Designing a minibinder for a glutaredoxin domain

How can a small helical protein grip a surface that mixes flexible, positively charged lysines with polar loops and a few hydrophobic side chains? That is the chemical problem posed by this site on a glutaredoxin domain-containing protein.

Target sequence: MNIDLQGNVLIRHQSIPDCQKCEESKKILDQNKIKYTIINADKKFFGSLMKITKSTQVPQIIINGEFIGDYDQLVKYFNKENDENS

Starting binder sequence: GNKEFAMKMLKEMMADLAEEATGDPEKAREVIRALERARRKGELKKVVREIFEELGIEDEEELELNLMLARAAQ

Backbone model:
Amino acid sequence: MNIDLQGNVLIRHQSIPDCQKCEESKKILDQNKIKYTIINADKKFFGSLMKITKSTQVPQIIINGEFIGDYDQLVKYFNKENDENS
Amino acid sequence: GNKEFAMKMLKEMMADLAEEATGDPEKAREVIRALERARRKGELKKVVREIFEELGIEDEEELELNLMLARAAQ
Repeated sequence: MNIDLQGNVLIRHQSIPDCQKCEESKKILDQNKIKYTIINADKKFFGSLMKITKSTQVPQIIINGEFIGDYDQLVKYFNKENDENS
Repeated sequence: GNKEFAMKMLKEMMADLAEEATGDPEKAREVIRALERARRKGELKKVVREIFEELGIEDEEELELNLMLARAAQ
């Protein structure tokens, strides 16, 4: 696999320089003290990513090596975790 | 936002497939135009399948990816 998706990763696409959802996703990750890397994917990389994740959205977000989804799923991911009181 | 991105990706990937299959850049442009017409008619998935059949492309993983893009672009 040419894509190393271990850990925490935010994948964006280079053709979208002003990605609002990417910036909002970064804010959520920062607020939750998640250390992550950003991949600014080209067409070939993102094409390969879509075959793995089965998602066409930007950004695509991985936490602890697990694909959790796009911005909408990231919002739900941390809202659910905050509500559980676990 | 993501609908327009999905359409851009669909056109680029399908055009690449067409040029690879035929060696003909004009075929790639014909594919792009067909996809634009299909979007206006709500027929993107149907036309993606038709193009794969016409070009003789049997790669199921590639077909599935382009069908996913077609759905997102509608």

All structures and effects on binding described here come from computation, not experiment. Each design makes substitutions in the incumbent, the best binder so far, and is compared with it.

1. Problem: What does K8F+L69Y, in binder helices 1 and 4, do to the starting design? Solution: It is expected to reduce affinity, so the start remains the incumbent. Neither sequence can be placed reliably on the target, leaving no contacts to explain the difference.

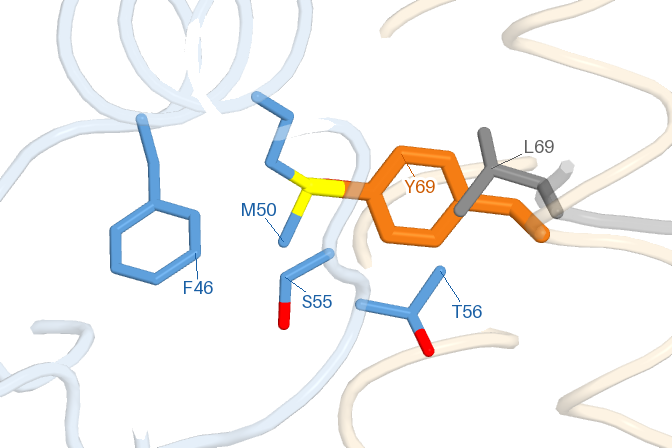
L69Y with target Phe46, Met50 and Thr56, showing the old side chain in gray, the new in orange and target residues in blue. Only one of the repeated predictions is pictured each time, with dashes for its possible hydrogen bonds; a bond that most other predictions lack is treated as absent in the text.

2. Problem: How does F5Q+E12D+L65S fare? Solution: It is expected to enhance affinity greatly and becomes the incumbent. A defined binding mode appears, with binder Gln5 against target Ile16, Asp12 hydrogen-bonded to target Ser15, and Ser65 hydrogen-bonded to the backbone of target Gly47. Smaller side chains may let both helices settle closer, though no single substitution can take the credit.

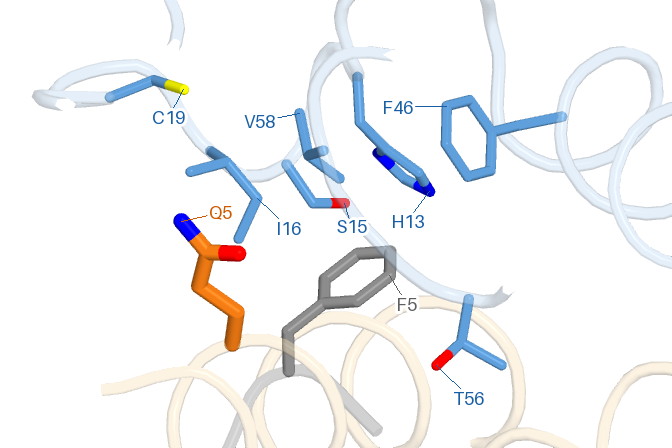
F5Q with target residues including Ser15, Ile16 and Val58.

3. Problem: What follows from D16P+E64L? Solution: Predicted affinity falls sharply. In the incumbent, binder Asp16 forms a salt bridge with target Lys43, and Glu64 rests against target Lys51. The variant has no dependable placement, perhaps because it loses two acids and proline disrupts helix 1.

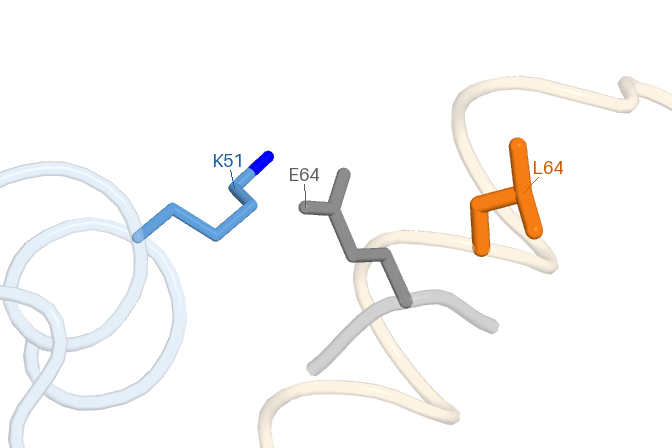
E64L overlaid on the incumbent's pose, with target Lys51.

4. Problem: What is the effect of M13E+A72P? Solution: The pair is expected to reduce affinity greatly. Binder Met13 lies against target Lys43 and Lys44, and Ala72 against target Thr56, but the variant's position is uncertain. Glutamate may cover the lysines' hydrocarbon stems poorly, and proline may distort helix 4.

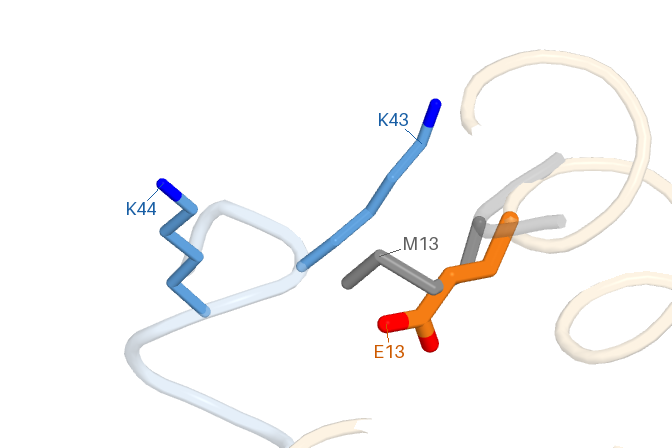
M13E with target Lys43 and Lys44.

5. Problem: How does D12F+E61D+E64S compare? Solution: Much weaker binding is predicted, without a clear docking arrangement. Phenylalanine cannot reproduce the hydrogen bond from binder Asp12 to target Ser15. The other substitutions may loosen the hold on target Lys51, which pairs with binder Glu61 and touches binder Glu64.

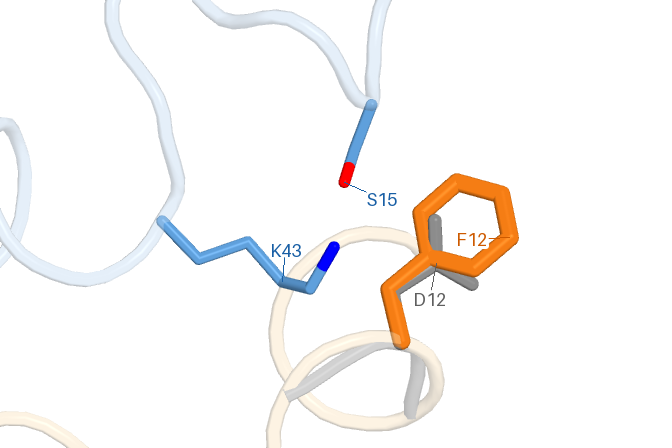
D12F overlaid on the incumbent's pose, with target Ser15 and Lys43.

6. Problem: What does N2E+M9T do in helix 1? Solution: A large reduction in affinity is expected, and the binding mode becomes uncertain. Binder Asn2 normally hydrogen-bonds to target Lys21 and Gln57, while Met9 nestles among target His13, Ile16 and Val58. Short, branched threonine probably cannot fill that space.

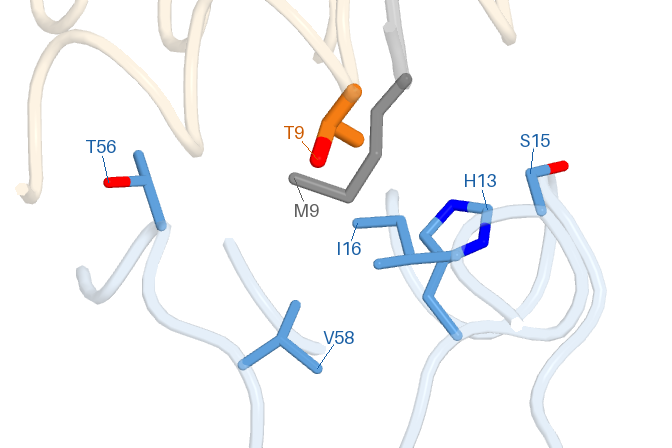
M9T with target residues including His13, Ile16 and Val58.

7. Problem: Where does D16T+E62K lead? Solution: It is expected to reduce affinity severely, with no reliable placement. Threonine cannot keep binder Asp16's salt bridge to target Lys43. Binder Glu62 only grazes target Lys44, but reversing its charge could introduce repulsion.

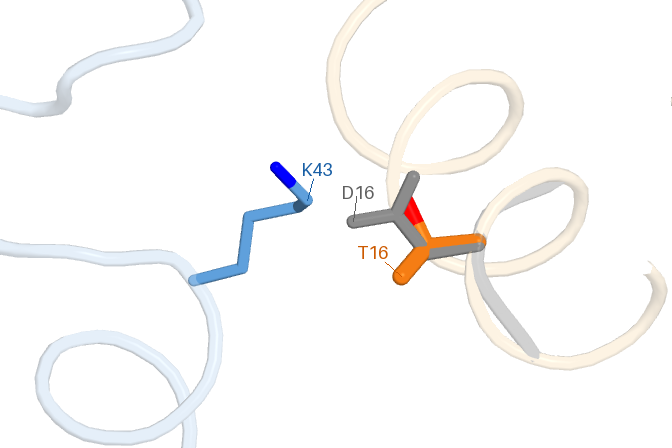
D16T overlaid on the incumbent's pose, with target Lys43.

8. Problem: What happens when D12E+D16E lengthens two acids? Solution: Predicted affinity drops steeply. Binder Glu12 keeps the hydrogen bond to target Ser15 but cedes the close packing to binder Lys8, and Glu16 still pairs with target Lys43. Across the interface, binder Glu64 and Met68 lose contact with target Lys51, suggesting that the extra length unsettles helix 4.

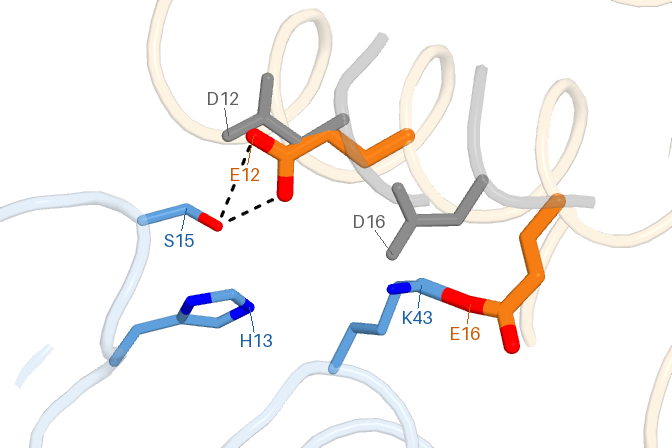
D12E+D16E with target His13, Ser15 and Lys43.

9. Problem: What comes of K8Q+M13W? Solution: This design is expected to enhance affinity and takes over as incumbent. Binder Gln8 touches target Ile16, as lysine did. Whereas methionine reached only target Lys43 and Lys44, binder Trp13 hydrogen-bonds to target His13 and lies against His13, Lys43, Phe46, Gly47 and Met50. Its broad ring and NH donor plausibly explain the gain, although the substitutions are not tested separately.

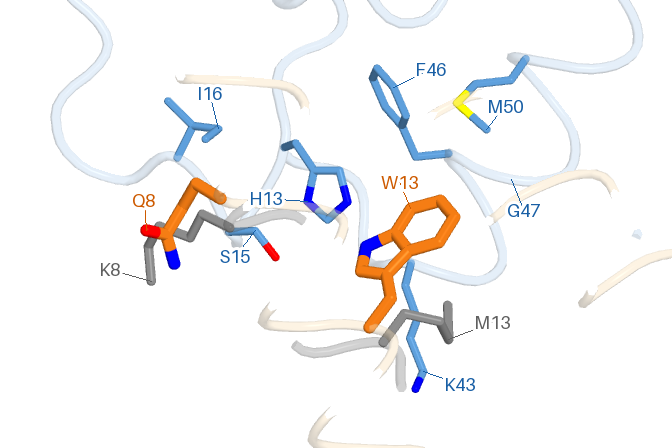
K8Q+M13W with target residues including His13, Ile16, Phe46 and Met50.

10. Problem: How does the new incumbent respond to M9P+D12K? Solution: Its predicted affinity is greatly reduced, and no convincing complex remains. Proline may bend helix 1 where binder Met9 meets target His13, Ile16, Phe46 and Val58. Lysine replaces the short acid bonded to target Ser15, bringing positive charge toward an already positive surface.

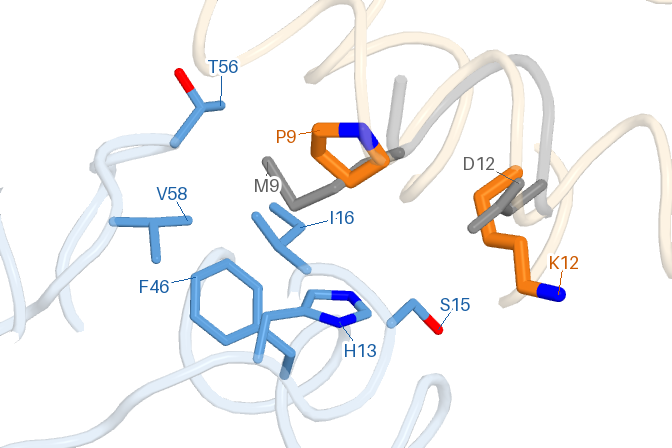
M9P+D12K with target residues including His13, Ser15 and Ile16.

11. Problem: What does D12E+W13I bring? Solution: A large loss of affinity is expected. Binder Glu12 keeps only the hydrogen bond to target Ser15, and Ile13 merely brushes target Met50 in place of tryptophan's broad contacts. Binder Asn2, Gln8 and Ala72 also lose their packing against target Gln57, Ile16 and Thr56, respectively. A new salt bridge from binder Glu62 to target Lys51 apparently cannot compensate.

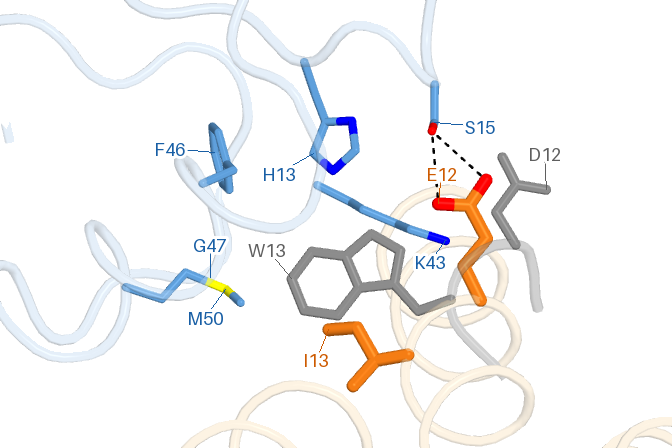
D12E+W13I with target residues including His13, Ser15 and Met50.

12. Problem: How does D16L+E61H+S65A perform? Solution: It is expected to reduce affinity greatly and cannot be positioned with confidence. Binder Ser65 by now only skims target Gly47, Met50 and Lys51. The likelier cause is removing binder Asp16 and Glu61, the salt-bridge partners of target Lys43 and Lys51.

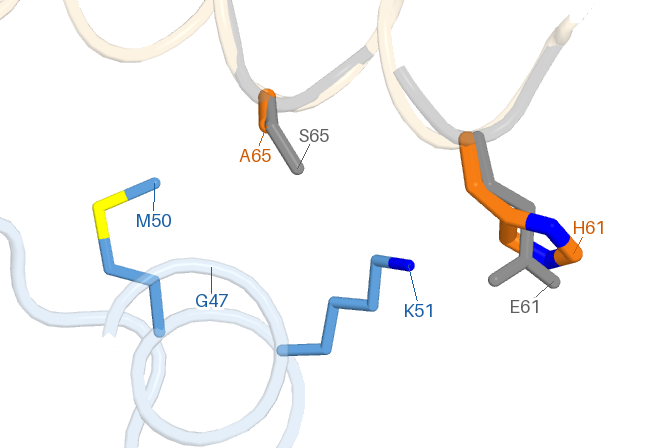
E61H+S65A overlaid on the incumbent's pose, with target Gly47, Met50 and Lys51.

13. Problem: What results from D12H+W13Q? Solution: Modelled binding is far weaker, with no settled orientation. Histidine may not reproduce binder Asp12's bond to target Ser15, and glutamine lacks the aromatic face that binder Trp13 presents to target His13, Phe46 and Met50.

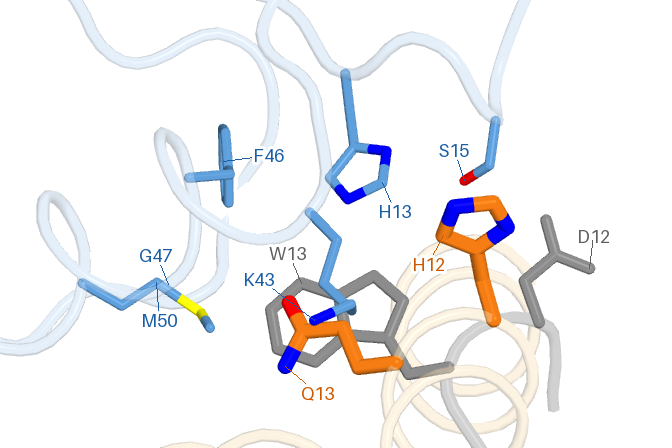
D12H+W13Q with target residues including His13, Ser15 and Phe46.

14. Problem: What difference does M9H+L69I make? Solution: Expected affinity falls a long way, and the docking becomes unreliable. Histidine is more rigid and polar than binder Met9, so it may fit poorly among target Ile16, Phe46 and Val58. Isoleucine branches nearer the backbone than binder Leu69 and may sit less well on target Met50 and Thr56.

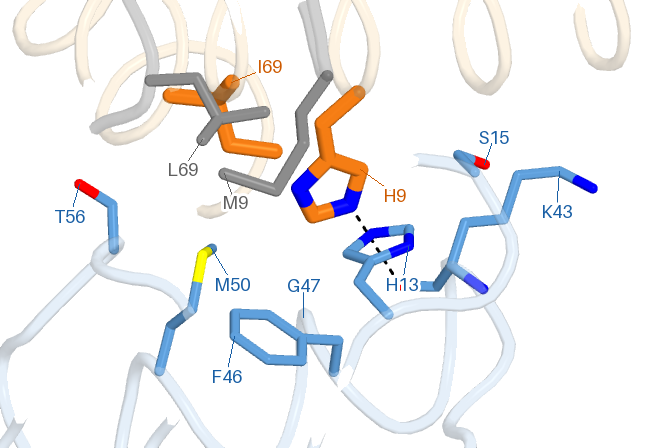
M9H+L69I with target residues including His13, Phe46, Met50 and Thr56.

15. Problem: How does Q8F+L69Y turn out? Solution: It is expected to enhance affinity and becomes the incumbent. Binder position 8 moves from target Ile16 to Ser15, while Tyr69 keeps leucine's contacts with target Met50 and Thr56. Binder Asp12 trades packing against target Ser15 for a salt bridge to target Lys43, and Glu62 settles against target Lys44. Binder Met9 gains target Ser15 but leaves Phe46 and Val58. The same two residues lowered predicted affinity in design 1, so their value seems to depend on the substitutions accepted since.

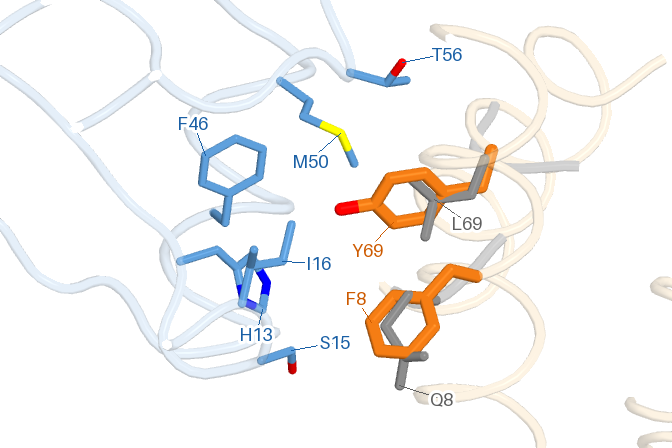
Q8F+L69Y with target residues including Ser15, Ile16, Met50 and Thr56.

16. Problem: What does Q5N+E62K+E64N do? Solution: The trio is expected to reduce affinity sharply. Binder Asn5 still touches target Ile16 but lacks glutamine's packing and backbone hydrogen bond at target Val58, probably because it is shorter. Binder Lys62 and Asn64 make no lasting contacts, giving up the packing with target Lys44 and the salt bridge to target Lys51. Binder Met9 also leaves target Ser15.

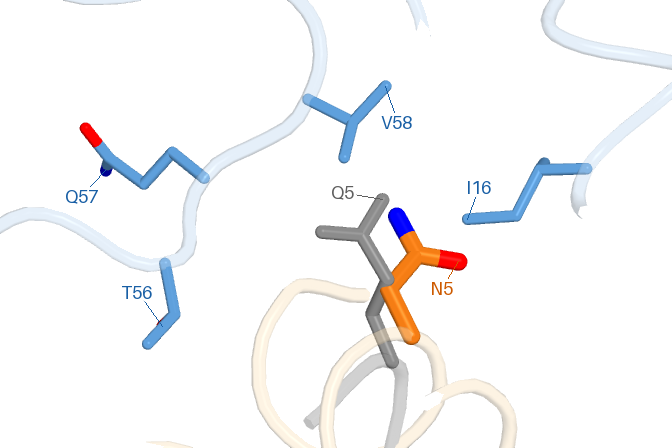
Q5N with target Ile16, Thr56, Gln57 and Val58.

17. Problem: What is the outcome of Q5I+E62Y? Solution: Predicted affinity is much lower. Binder Ile5 only grazes target Ile16, and its side chain cannot hydrogen-bond to target Val58. Binder Tyr62 gains a hydrogen bond to target Lys44, but the binder shifts and its Trp13 loses contact with that lysine. Losing the backbone anchor may outweigh the new bond.

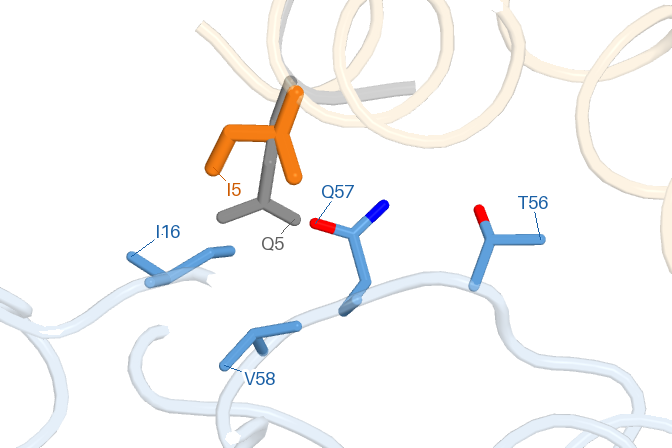
Q5I with target Ile16, Thr56, Gln57 and Val58.

The best overall is design 15, which carries F5Q+K8F+E12D+M13W+L65S+L69Y. Its interface is modelled with confidence, and its predicted affinity is far above that of the start.

Final binder sequence: GNKEQAMFMLKDWMADLAEEATGDPEKAREVIRALERARRKGELKKVVREIFEELGIEDEEELESNLMYARAAQ

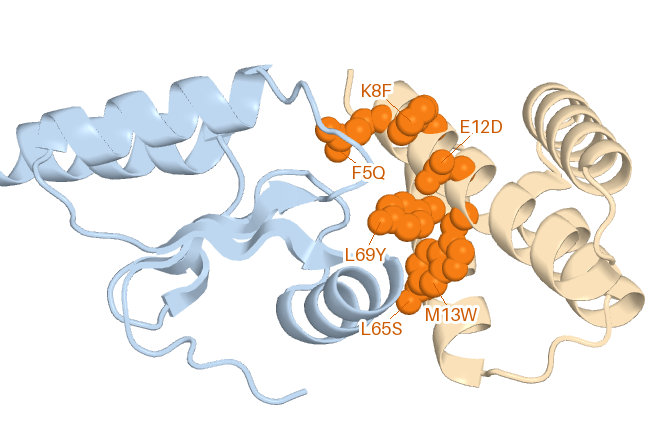
The whole final complex, with the target in pale blue, the binder in pale orange and side chains that differ from the start as orange spheres.

The predictions favor an interface shared between two binder helices, although individual roles are inferred because substitutions always come in groups. On helix 1, they favor Asn2 against target Gln57, a glutamine at 5 that reaches the backbone of target Val58, and a flexible, hydrophobic Met9 beside target His13 and Ile16. Short acids at 12 and 16 engage target Lys43, with Asp12 also bonding to target Ser15. Position 13 suits a broad tryptophan, which in the final model lies along target Lys43 and Lys44.

On helix 4, the predictions favor glutamates at 61, 62 and 64 facing target Lys44 and Lys51, and perhaps a small residue at 65. Binder Met68, Tyr69 and Ala72 cover the patch around target Met50 and Thr56. Aromatic residues at binder positions 8 and 69 appear to help only with the rest of the interface in place. The changes to avoid are prolines in these helices, removing or reversing the acids facing the target's lysines, and assuming that a similar side chain of different length will fit.